# Nanobody variants against an RCK C-terminal domain-containing protein

Our target is an RCK C-terminal domain-containing protein from Planctomycetota.

Target sequence: MSEIKESDLPSIGKKFTLELDSNDKLVIVIHFSGEREVFKFTKDSDEPISVTRLTDEEARQIGAILAGTYFQPVIEEKQKLMMKNVTMEWIKVTPDSLLANKKIEELDIRKMTGVSITTIIRGETVLPNPPPHEVIKPHDTIIIIGNNEQIKNFISTFDIKQPVENDRQ

Starting nanobody, numbered sequentially along the chain: QVQLQESGGGLVQPGGSLRLSCAASGFTFSLYIMSWVRQAPGEGREWVSSISYFPHLTYYADSVKGRFTIARDNVKNTLYLLMDSLKSDDTAVYYCARLNLDKKRYDSWGQGTQVTVSS

Every structure and binding effect we discuss is computed, and none is measured.

## Design 1: Y59F

We begin with Y59F, in the binder's CDR2, and the variant is predicted to be a worse binder than the running best, our starting sequence. The mutation keeps the aromatic ring and removes its hydroxyl. Neither version can be placed reliably on the target, so we cannot point to a lost contact.

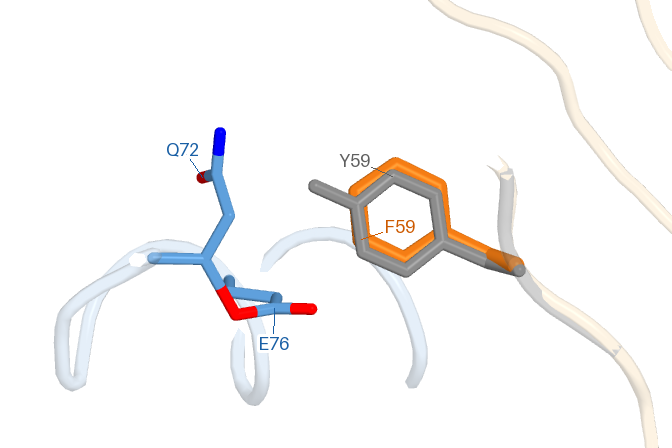
Y59F with target Gln72 and Glu76, the old binder overlaid on the new pose, showing the old side chain in gray, the new in orange and target residues in blue. Each close-up shows one of several predicted models, with close polar atoms joined by dashes; only those that persist from model to model count as bonds in the text.

## Design 2: Y59M

With Y59M, predicted recognition of the target is poorer. Here a flexible, sulfur-containing chain replaces the whole tyrosine side chain in CDR2. The binding geometry is uncertain before and after, and we keep Tyr59.

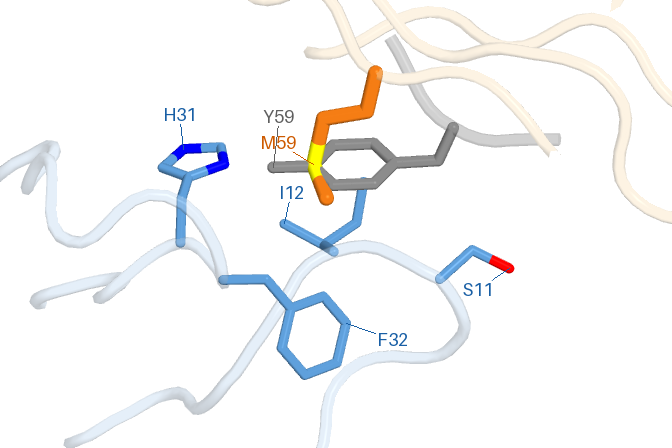
Y59M, shown with target Ser11, Ile12, His31 and Phe32.

## Design 3: L31I

Over in CDR1, L31I is expected to impair binding. Isoleucine matches leucine in size but branches closer to the backbone. Shape may therefore matter here, though we have no dependable model of either complex to check that against.

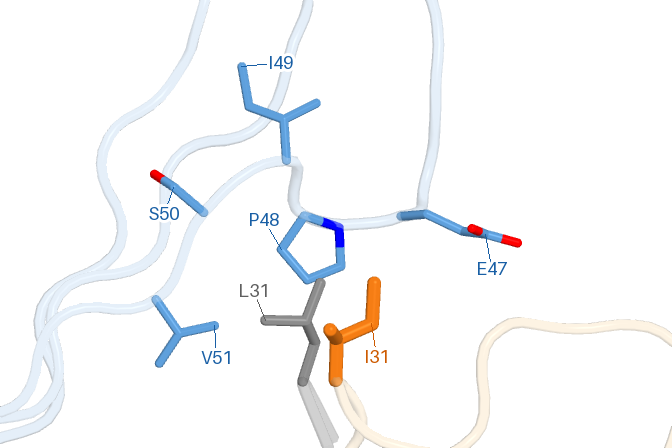
L31I, shown with the target stretch from Glu47 to Val51.

## Design 4: I33V

I33V, also in CDR1, leaves the binder's modelled hold on the target looser than that of the running best. Valine keeps the branching but is one carbon smaller. Perhaps the lost hydrophobic surface matters, but the contacts are too uncertain to tell us.

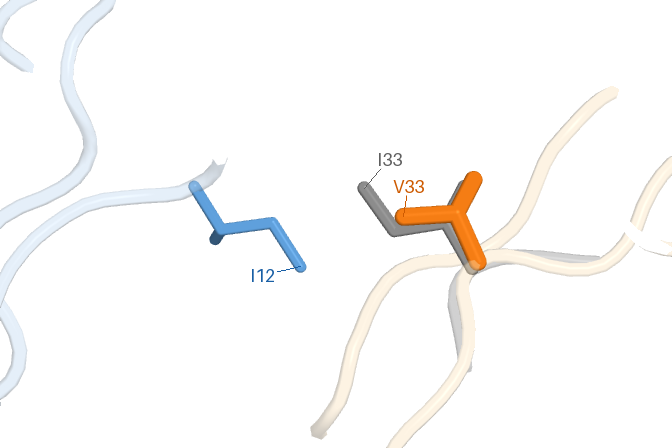
I33V with target Ile12, the old binder overlaid on the new pose.

## Design 5: L101M

Now we move to CDR3, where our calculations indicate that L101M disfavors complex formation. Methionine is still hydrophobic, but it is unbranched and has more freedom to lose on binding. That is only a possible explanation, since neither complex is well defined.

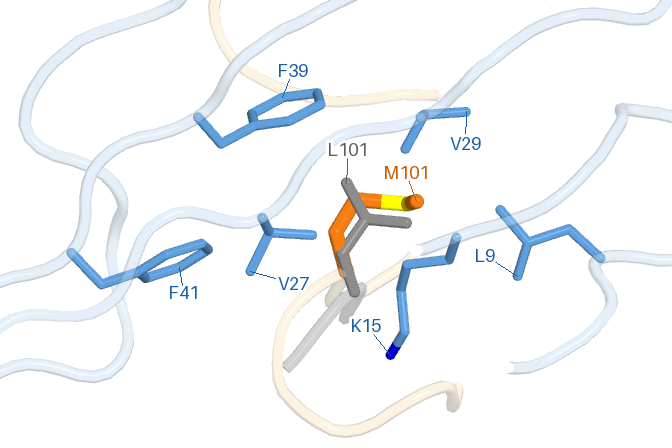
L101M, shown with target Leu9, Lys15, Val27, Val29, Phe39 and Phe41.

## Design 6: F54L

Against the running best, the F54L variant loses on predicted affinity. This CDR2 mutation trades a flat aromatic ring for a smaller, branched hydrocarbon. We have no trustworthy contacts to explain the loss, and we stay with the starting sequence.

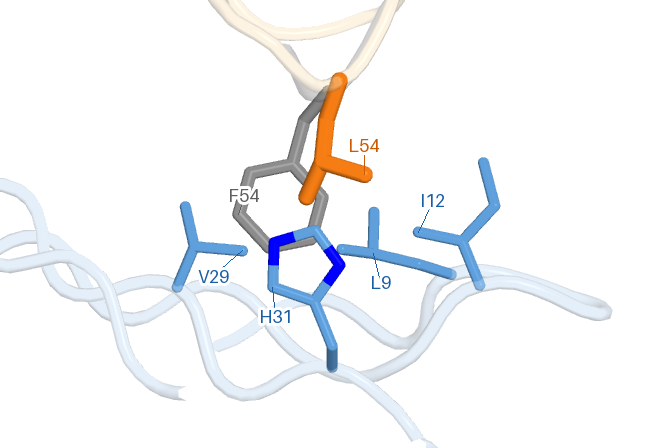
F54L with target Leu9, Ile12, Val29 and His31, the old binder overlaid on the new pose.

## Design 7: L57M

The L57M variant is computed to bind the target less well than the running best. The CDR2 side chain stays nonpolar while becoming longer and more flexible. Hydrophobicity alone seems insufficient, although where this residue meets the target is unresolved.

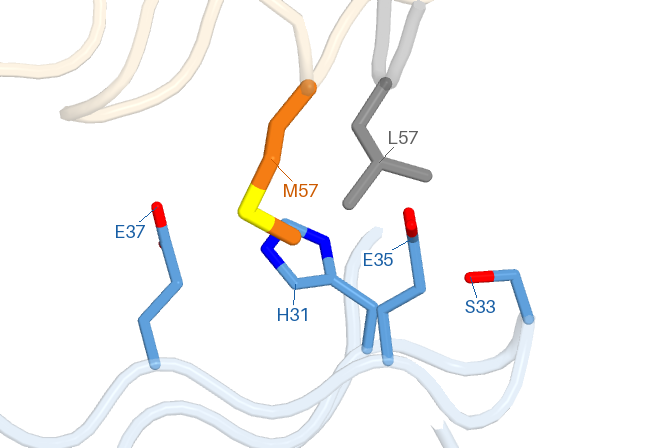
L57M, shown with target His31, Ser33, Glu35 and Glu37.

## Design 8: K104L

With K104L, in CDR3, predicted recognition of the target is about the same. Leucine removes a positive charge and offers a purely nonpolar side chain, yet the binder's placement stays uncertain. With no clear gain, the mutation is not carried forward.

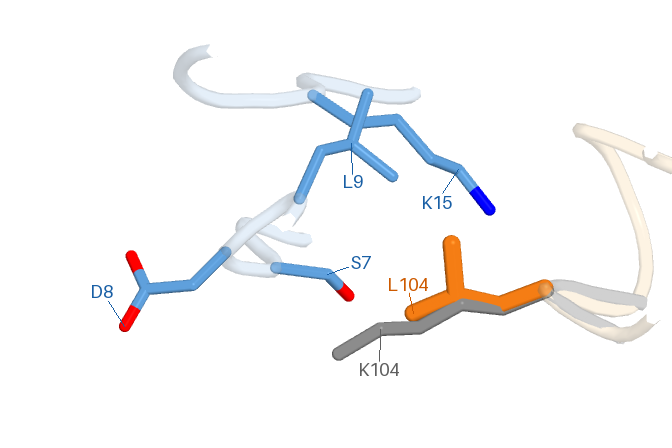
K104L, shown with target Ser7, Asp8, Leu9 and Lys15.

## Design 9: Y59T

Back in CDR2, Y59T is expected to weaken binding. Threonine offers a hydroxyl on a much shorter side chain. Taken with phenylalanine and methionine, this suggests that tyrosine's ring and hydroxyl are useful together, an inference we make without a reliable structure.

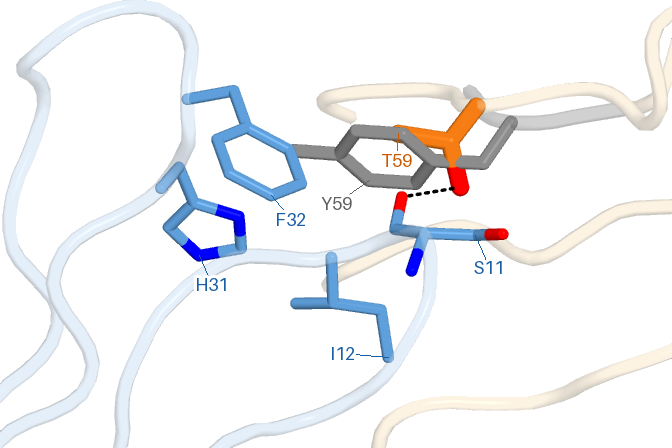
Y59T, shown with target Ser11, Ile12, His31 and Phe32.

## Design 10: F54H

F54H loosens the binder's predicted hold relative to the running best. Histidine keeps a flat ring in CDR2 and adds nitrogens that can form hydrogen bonds. The models settle on no convincing arrangement, so the reason stays open.

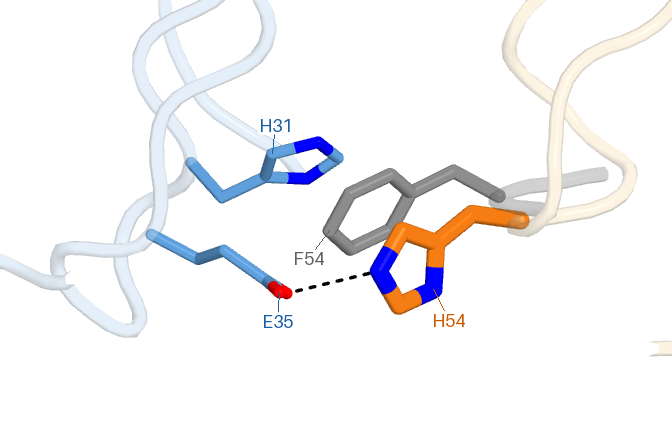
F54H with target His31 and Glu35, the old binder overlaid on the new pose.

## Design 11: L57Y

Our calculations indicate that L57Y works against complex formation. Tyrosine brings a bulky ring and a polar tip to this CDR2 position. Like methionine, it gives up leucine's compact, branched shape, though we cannot tie either result to a particular contact.

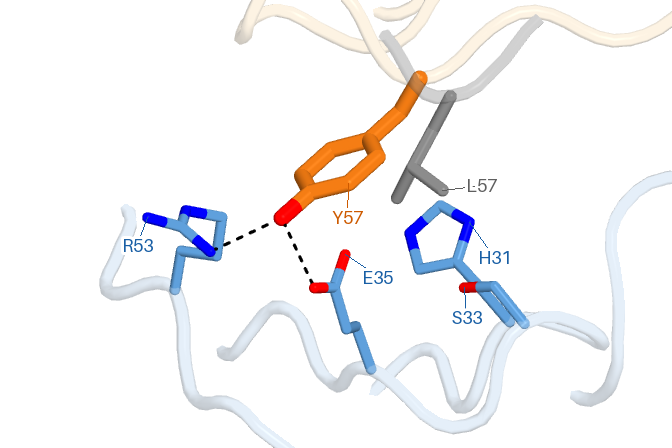
L57Y, shown with target His31, Ser33, Glu35 and Arg53.

## Design 12: Y59W

On computed affinity, the Y59W variant loses to the running best. Tryptophan enlarges the ring system and lacks the hydroxyl, and the binding mode is again unclear. Tyrosine outranks each of these replacements, and the starting sequence remains our running best.

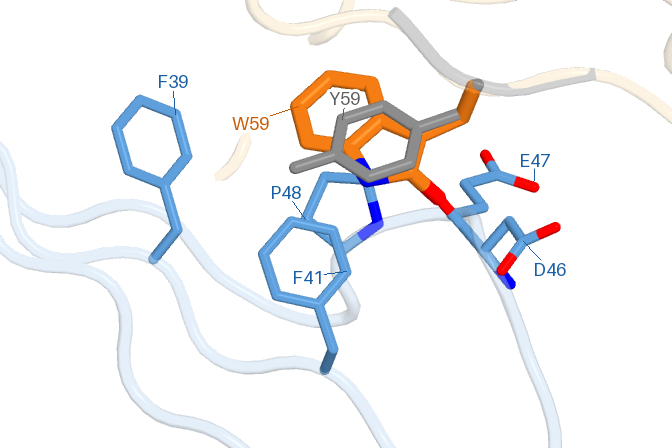
Y59W with target Phe39, Phe41, Asp46, Glu47 and Pro48, the old binder overlaid on the new pose.

## Design 13: D102L

The D102L variant, altered in CDR3, is predicted to be a better binder than the running best. With Asp102, the binder has no reliable position on the target. With Leu102 it does, and the new side chain rests against target Phe41 and Asp46.

Why might leucine suit this spot? An aspartate in the same place would bring its negative charge close to target Asp46, and it would make a poor partner for a nonpolar ring. Leucine plausibly relieves that repulsion while adding hydrophobic contact. We carry D102L forward.

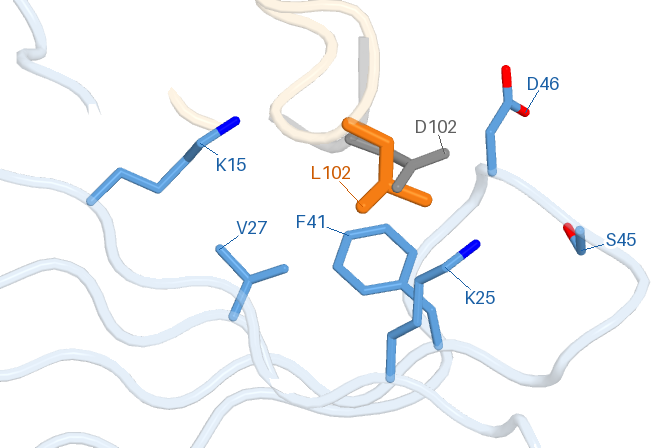
D102L, shown with target Lys15, Lys25, Val27, Phe41, Ser45 and Asp46.

## Design 14: F54S

With F54S, in CDR2, predicted recognition of the target is far better. In the running best, the binder's Phe54 lies against target Arg53. Ser54 instead hydrogen-bonds to target Glu37 through both its backbone and its side chain. CDR1 gains contacts too: binder Tyr32 now meets target Glu47, and binder Ile33 meets target Phe39.

Remember that leucine and histidine both fare worse than phenylalanine here, albeit in the starting sequence. A modest trim or a polar ring is apparently not enough. Serine is very small and has a hydroxyl suited to a carboxylate, which may let the loop approach Glu37 and help CDR1 settle. F54S joins D102L in the running best.

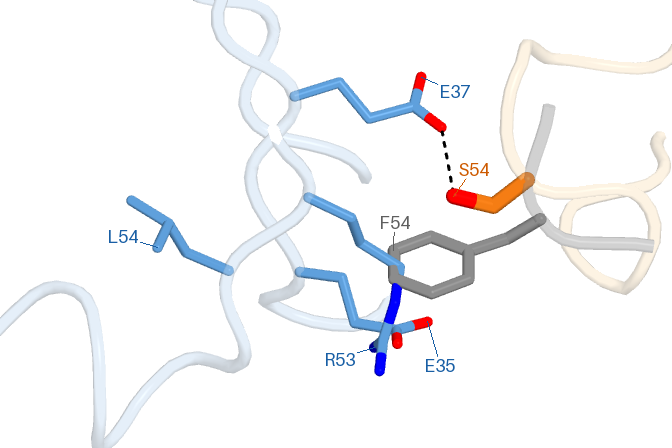
F54S, shown with target Glu35, Glu37, Arg53 and Leu54.

## Design 15: K104D

K104D, in CDR3, is expected to improve binding. The binder's Lys104 sits against target Ser7, whereas Asp104 forms a salt bridge with target Lys15.

Compare K104L, which removes the positive charge to little effect. That comparison crosses different backgrounds, but it suggests that the gain comes from giving the target's lysine an oppositely charged partner. We keep K104D.

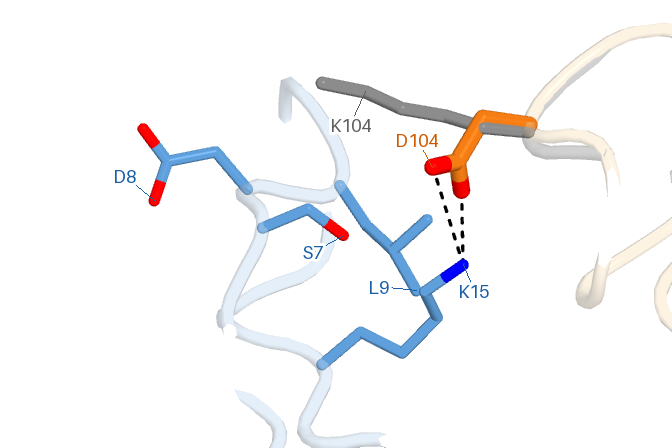
K104D, shown with target Ser7, Asp8, Leu9 and Lys15.

## What this target wants from a binder

The best design overall combines D102L, F54S and K104D. Its predicted binding is far better than that of the start, and its interface is modelled with confidence.

Final sequence: QVQLQESGGGLVQPGGSLRLSCAASGFTFSLYIMSWVRQAPGEGREWVSSISYSPHLTYYADSVKGRFTIARDNVKNTLYLLMDSLKSDDTAVYYCARLNLLKDRYDSWGQGTQVTVSS

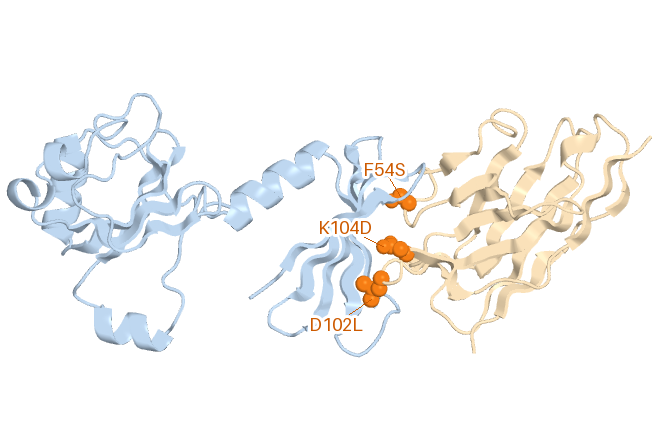
The whole final complex, with the target in pale blue, the binder in pale orange and the side chains that differ from the start as orange spheres.

So what do the predictions favor? In CDR3, they favor hydrophobic side chains on the target's strands, flanked by polar partners. Binder Leu101 covers target Leu9, Val27, Val29 and Phe39, while Leu102 lies against target Lys25, Phe41 and Asp46. Beside them, binder Asp104 pairs with target Lys15, and target Asp46 takes a hydrogen bond from binder Asn100 and a salt bridge from Lys103.

In CDR2, they favor hydrogen-bond donors facing the target's glutamates. Binder Ser52 and Ser54 engage target Glu37, and binder His56 engages target Glu35. Leucine is preferred at binder position 57, against target His31 and Glu35. Binder Tyr59 touches target Ile12 and hydrogen-bonds to target His31, which fits the preference for both ring and hydroxyl.

In CDR1, they favor nonpolar and aromatic packing, with binder Leu31 along target Pro48 to Val51, Tyr32 on target Glu47 and Pro48, and Ile33 on target Phe39.

Finally, the predictions argue against aspartate at binder position 102, a bulky residue at 54, and the replacements tried at 31, 33, 57, 59 and 101, however conservative some look. That last caution is the least certain, because it comes from variants whose placement on the target is unresolved.